# An antibody Fv against a phage head completion adaptor

The starting design was an antibody Fv, a paired heavy and light variable domain, modelled against a head completion adaptor from an unclassified Caudoviricetes phage. All structures and outcomes here are model predictions, untested by experiment.

Target (possibly one domain of the protein): MERNTARLENWVLMNNTLFGDIYDDSRGNPNGSRCMTSPLLPMSMQVSSPDEGVEVFTQNTVYLLGKKEQG

Starting design: VH: QVQLVQSGAELKKPGSSVKVSCKASGYLAEYFRINWVKQAPGQGLEWIGRIKLSSGETHYNQDFKDKATLTVDKSTNTAYMELSSLRSEDTAVYYCARLTSNFLKDWGQGTLVTVSS VL: DIQMTQSPSTLSASVGDRVTITCKASENIYLALSWYQQKPGKAPKLLIYGASFLETGVPSRFSGSGSGTDFTLTISSLQPDDFATYYCGQGYDGTFTFGQGTKVEVK

Numbering is sequential along each chain, and binder residues are marked heavy or light. The heavy chain lay across the target's strands and loops. Heavy Leu28 rested on target Arg7, Leu64 and Gly66, while heavy Arg33, Lys52 and Lys105 formed salt bridges with the acidic group of Asp51, Glu52 and Glu55. The light chain covered the target's helical Met43 and Gln46 and reached Arg3 and Phe57.

## 1. Heavy 27 and 31

With tryptophan in place of heavy Tyr27 and serine in place of heavy Tyr31, the variant ranked higher. The tyrosine at 27 had only grazed target Asp24 and Leu64, whereas tryptophan packed against Arg7, Leu64, Leu65 and Gly66. Its broader ring probably covered this largely nonpolar patch better. Heavy Ser31 kept the contact with target Glu52 and added a hydrogen bond. Either change could have helped, and both entered the working design.

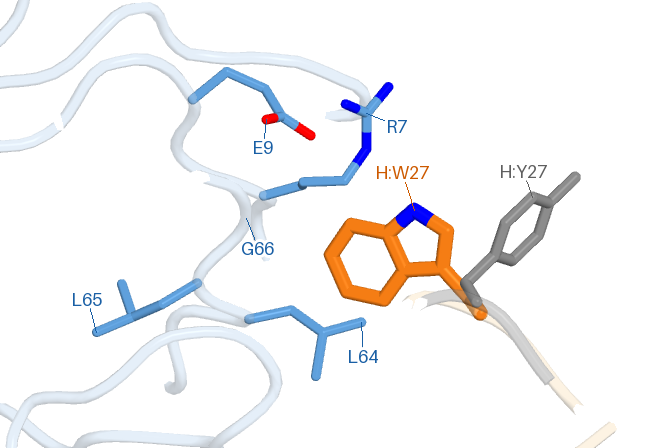
Tryptophan in place of heavy Tyr27 near target Arg7, Leu64, Leu65 and Gly66, with the old binder laid onto the new pose (old side chain gray, new orange, target blue). The close-ups each come from a single predicted structure, whose polar contacts are dashed; the text counts only contacts that most of the models share.

## 2. Heavy 28, 52 and 103

Glutamine in place of heavy Leu28, histidine in place of heavy Lys52 and tryptophan in place of heavy Phe103 ranked far lower, with no reliable pose. In the working design, the leucine packed on target Gly53, Gly66 and Lys67, the lysine paired with Asp51, and the phenylalanine met Phe57. Mostly neutral histidine would be a poor partner for aspartate, but the cause was not isolated.

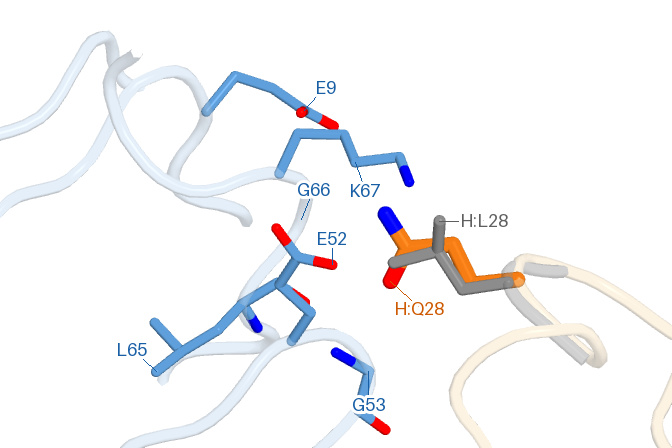
Glutamine in place of heavy Leu28 near target Gly53, Gly66 and Lys67, laid onto the earlier pose.

## 3. Heavy 30 and 103, light 31

The next variant carried alanine in place of heavy Glu30, lysine in place of heavy Phe103 and valine in place of light Leu31. It ranked lower, and its placement was uncertain. Alanine could not keep the glutamate's salt bridge to target Lys67, and the other changes altered side chains resting on Phe57 and Met43. Any of these might have mattered.

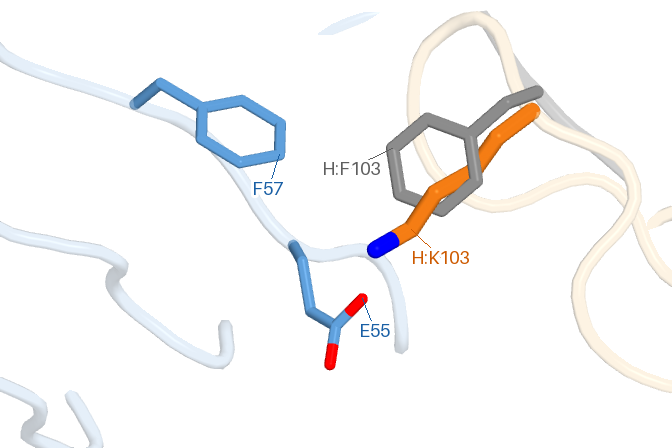
Lysine in place of heavy Phe103 near target Glu55 and Phe57, laid onto the earlier pose.

## 4. Heavy 28 and light 49

The modelled interface deteriorated with tyrosine in place of heavy Leu28 and arginine in place of light Tyr49. The new tyrosine packed on target Glu52, Gly53 and Gly66 and hydrogen-bonded to the Lys67 backbone. The arginine traded packing on Phe57 for a salt bridge to Glu55. Meanwhile, heavy Trp27 lost target Arg7, and heavy Thr100 lost its bond to the Glu55 backbone. The new contacts apparently did not repay the losses.

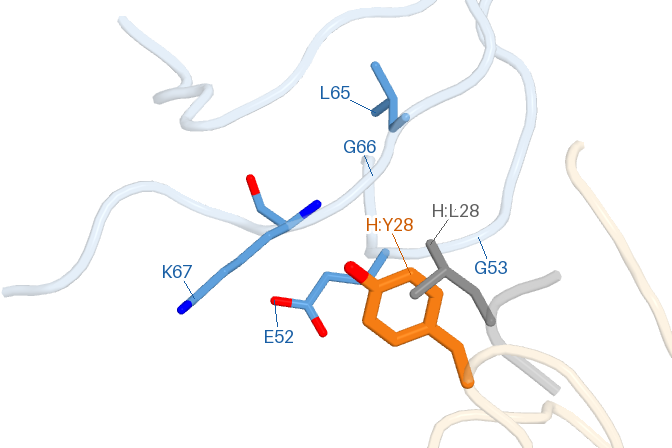
Tyrosine in place of heavy Leu28 near target Glu52, Gly53, Gly66 and Lys67.

## 5. Heavy 101

Alanine in place of heavy Ser101 ranked lower and left the pose in doubt. The serine had packed against target Phe57. Its hydroxyl may have helped position the loop in this setting, though that one contact does not explain the result.

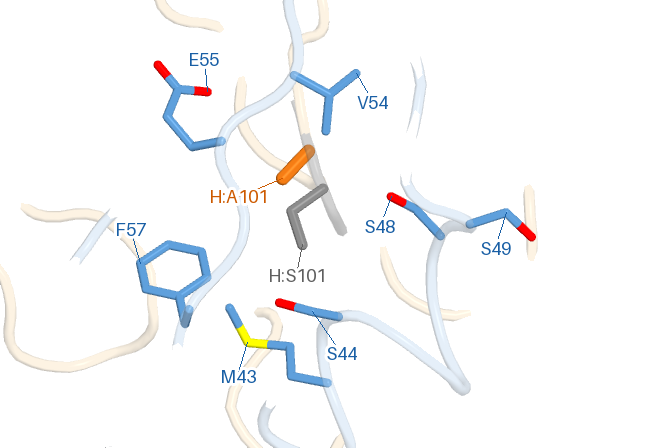
Alanine in place of heavy Ser101, with target Met43, Ser48, Glu55 and Phe57.

## 6. Light 94

Leucine in place of light Gly94 left the ranking essentially unchanged. Both residues only brushed target Val47, so the added bulk seemingly found little to cover. Light Tyr92 gained a hydrogen bond to target Gln46, but the working design kept its glycine.

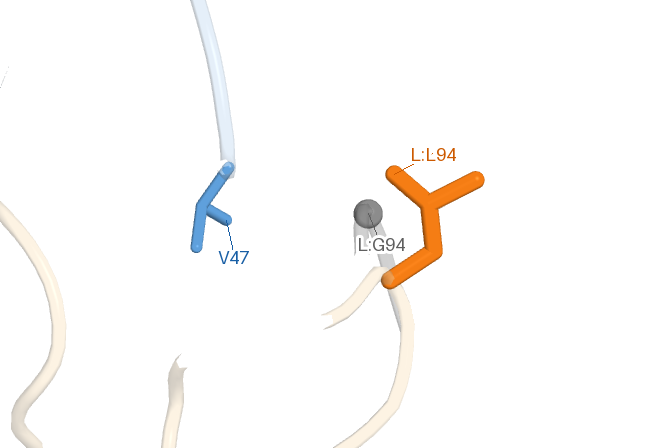
Leucine in place of light Gly94 near target Val47.

## 7. Heavy 28 and 100

Combining tyrosine in place of heavy Leu28 with glutamine in place of heavy Thr100 made the modelled interface deteriorate sharply. No dependable pose emerged. Threonine had hydrogen-bonded to the backbone of target Glu55, which a longer side chain might not manage. The same tyrosine had allowed a pose in variant 4, casting some suspicion on the glutamine.

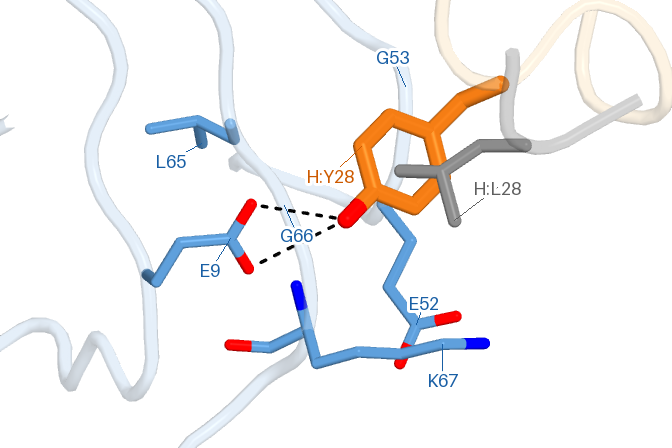
Tyrosine in place of heavy Leu28, with target Glu52, Gly53, Gly66 and Lys67.

## 8. Heavy 102 and 103, light 50

Glycine in place of heavy Asn102, leucine in place of heavy Phe103 and asparagine in place of light Gly50 together ranked far lower, without a settled pose. Heavy Asn102 had packed on target Met43 and bonded to its backbone, heavy Phe103 had met Phe57, and light Gly50 had skimmed Met43. Lost support or new crowding around the methionine could each account for the drop.

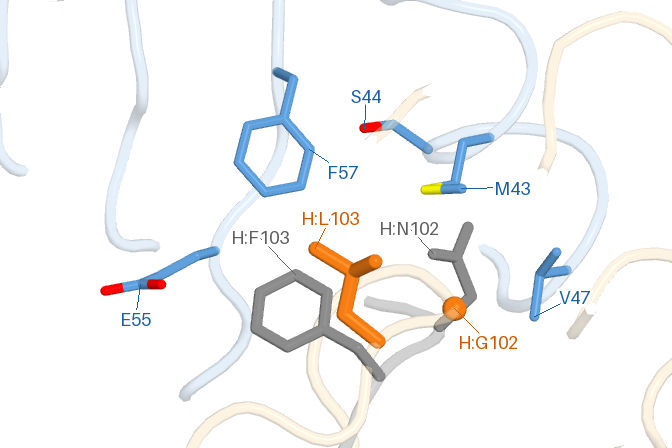
Glycine in place of heavy Asn102 and leucine in place of heavy Phe103, with target Met43, Glu55 and Phe57.

## 9. Heavy 27

With glutamine in place of heavy Trp27, the variant ranked lower. Glutamine still touched target Arg7 and Leu64 and hydrogen-bonded to Asp24, but gave up Leu65 and Gly66. The pose shifted, and heavy Asn102 lost its packing on target Met43. This single change suggested that broad coverage mattered more here than an added polar bond.

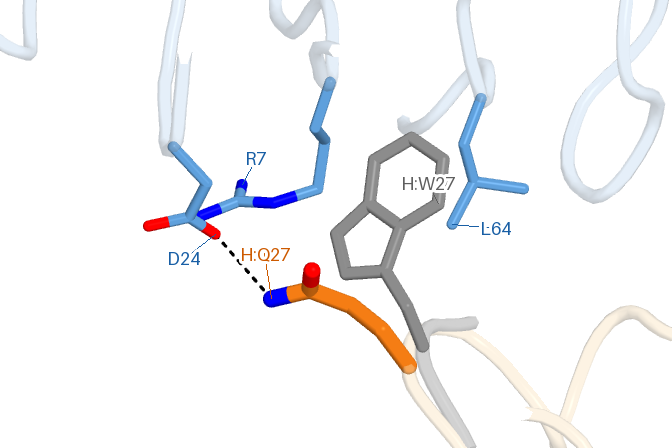
Glutamine in place of heavy Trp27 near target Arg7, Asp24 and Leu64, with the old binder laid onto the new pose.

## 10. Light 31, 53 and 92

The modelled interface improved with glutamate in place of light Leu31, glutamate in place of light Phe53 and phenylalanine in place of light Tyr92. The phenylalanine at 53 had simply rested on target Arg3. Glutamate formed a salt bridge with it and also packed on Phe57 and Val62. The other two positions kept their contacts with target Met43 and Gln46. The charge pairing was the likeliest contributor, though untested alone, and all three changes were carried forward.

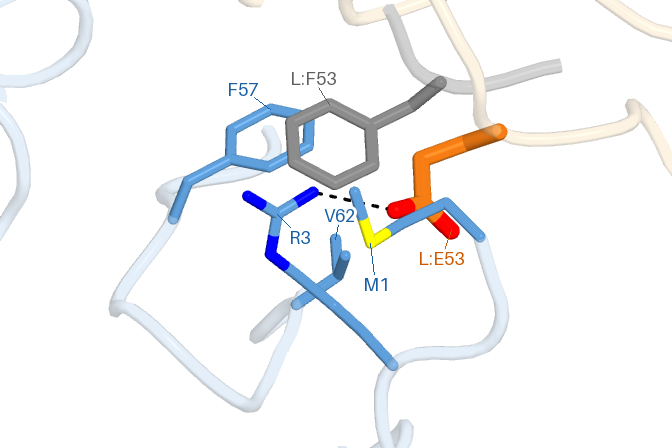
Glutamate in place of light Phe53 near target Arg3, Phe57 and Val62.

## 11. Heavy 28 and 100

A variant with glutamine in place of heavy Leu28 and glycine in place of heavy Thr100 ranked far lower and could not be placed with confidence. The leucine had been lying on target Glu52, Gly66 and Lys67, while the threonine packed on Val54 and hydrogen-bonded to Glu55. Glycine offered no side chain for either job, and may also have loosened the loop.

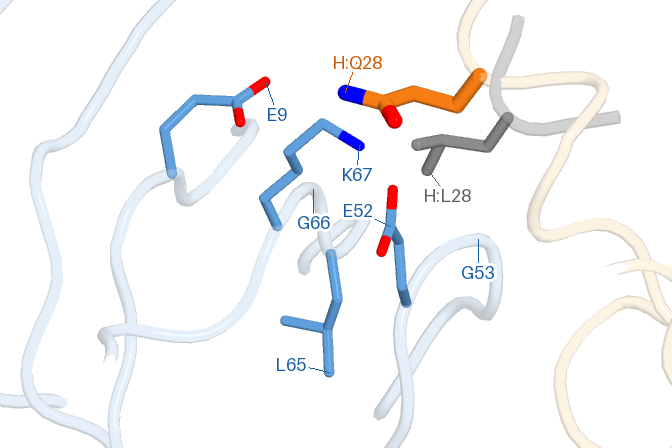
Glutamine in place of heavy Leu28, with target Glu52, Gly66 and Lys67.

## 12. Heavy 101, light 92 and 93

Alanine in place of heavy Ser101, aspartate in place of light Phe92 and asparagine in place of light Asp93 ranked higher, and all joined the working design. Light position 93 had made no lasting contact. As asparagine, it formed a backbone-to-backbone bond with target Val47, packed on Ser48 and hydrogen-bonded to Ser49. Light Asp92 gave up packing on target Gln46, while light Tyr30 and Ala32 gained contact with Val47.

Heavy Ala101 exchanged hydrogen bonds to target Ser48 and Glu55 for packing on Glu55. Since this alanine had ranked lower alone in variant 5, the gain probably came from the light chain or the changed surroundings.

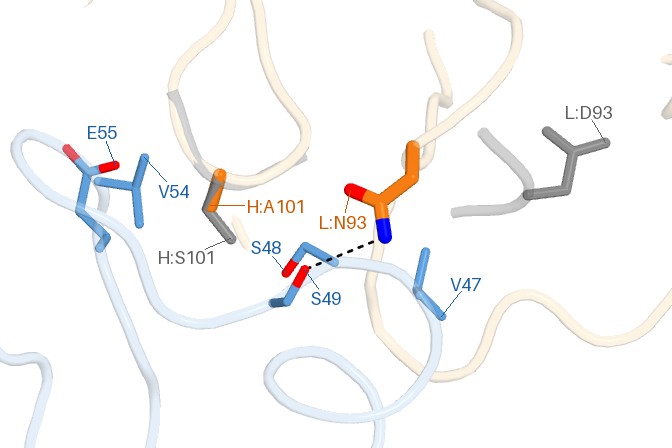
Alanine in place of heavy Ser101 and asparagine in place of light Asp93, with target Val47, Ser48, Ser49 and Glu55.

## 13. Heavy 31

Histidine in place of heavy Ser31 ranked far lower, with no trustworthy pose. By then the serine had only slight contact with target Glu52, so lost interactions hardly explain the drop. A ring may have crowded the site in this pose, although the starting design had accommodated tyrosine there.

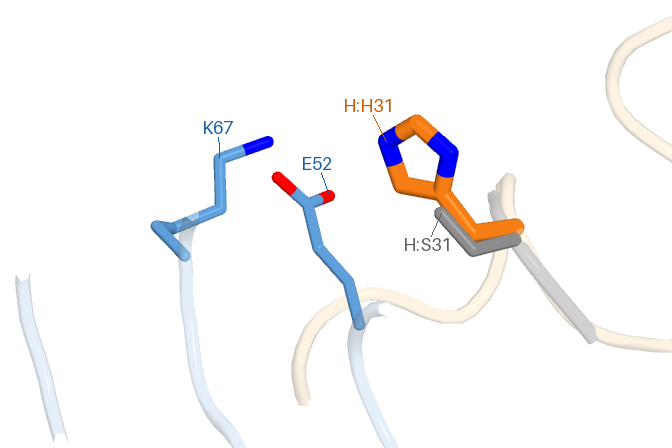
Histidine in place of heavy Ser31 near target Glu52 and Lys67, laid onto the earlier pose.

## 14. Heavy 27, light 31 and 32

With lysine in place of heavy Trp27 and methionine in place of both light Glu31 and light Ala32, the modelled interface deteriorated greatly. The pose was unresolved. Lysine removed the ring covering target Arg7, Leu64 and Gly66 and may have repelled the arginine. Both light residues had touched Met43, and the alanine also Val47, so crowding was another possibility.

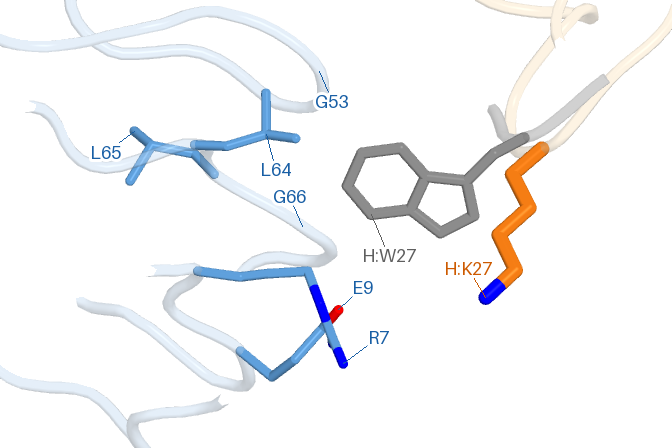
Lysine in place of heavy Trp27 near target Arg7, Leu64 and Gly66, laid onto the earlier pose.

## 15. Heavy 103

Serine in place of heavy Phe103 ranked higher and was kept. The phenylalanine, once packed on target Phe57, now only grazed Glu55, and serine made no consistent contact. Elsewhere, heavy Ser31 regained its hydrogen bond to target Glu52 and light Glu53 packed on Phe57. Removing an underused ring may have let the rest settle.

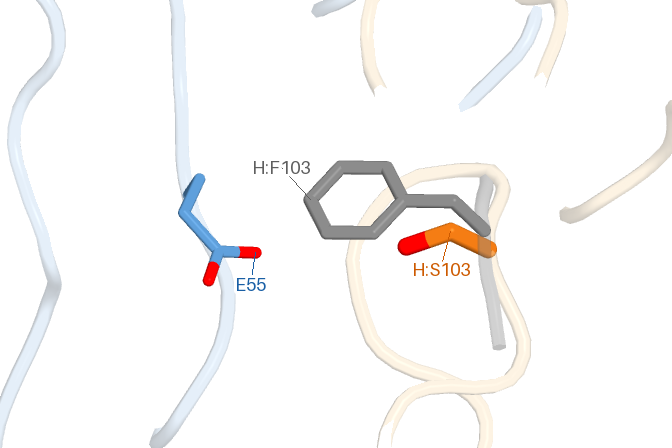
Serine in place of heavy Phe103 near target Glu55.

## The resulting design

Variant 15 was the best overall, ranking far higher than the start with a confidently predicted interface. It carried heavy Trp27, Ser31, Ala101 and Ser103, and light Glu31, Glu53, Asp92 and Asn93.

Final design: VH: QVQLVQSGAELKKPGSSVKVSCKASGWLAESFRINWVKQAPGQGLEWIGRIKLSSGETHYNQDFKDKATLTVDKSTNTAYMELSSLRSEDTAVYYCARLTANSLKDWGQGTLVTVSS VL: DIQMTQSPSTLSASVGDRVTITCKASENIYEALSWYQQKPGKAPKLLIYGASELETGVPSRFSGSGSGTDFTLTISSLQPDDFATYYCGQGDNGTFTFGQGTKVEVK

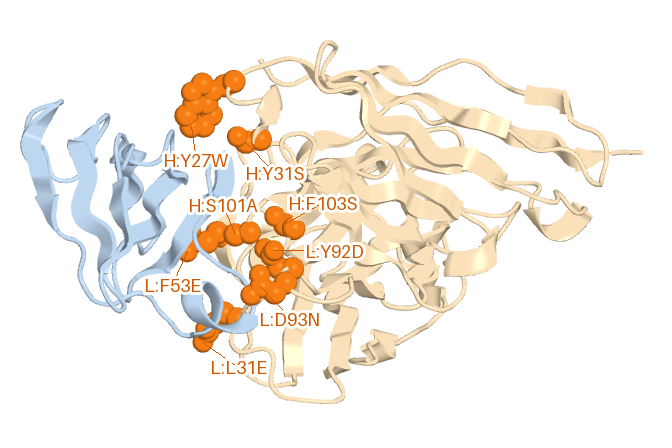
The final complex, with the target pale blue, the binder pale orange and side chains differing from the start as orange spheres.

## What this target wants from a binder

The predictions favor a broad aromatic side chain at heavy 27, covering target Arg7, Leu64 and Gly66, with leucine beside it at heavy 28. They also favor matched charges: heavy Lys52 and Lys105 against target Asp51 and Glu55, and heavy Glu30 and light Glu53 against target Lys67 and Arg3. Small hydroxyl side chains at heavy 31 and 100 bond to target Glu52 and Glu55, while heavy Arg98 holds the Gly53 backbone.

On the light chain, the favored arrangement has Tyr30 and a compact Ala32 against target Met43 and Val47, Tyr49 on Phe57, and Asn93 bonding along the target's Gln46 to Ser49 stretch. Once those contacts are in place, serine is preferred to phenylalanine at heavy 103.

The predictions argue against glutamine at heavy 27 and histidine at heavy 31. Replacing heavy Leu28 or Thr100 also looks risky, although those changes were only tried in combination.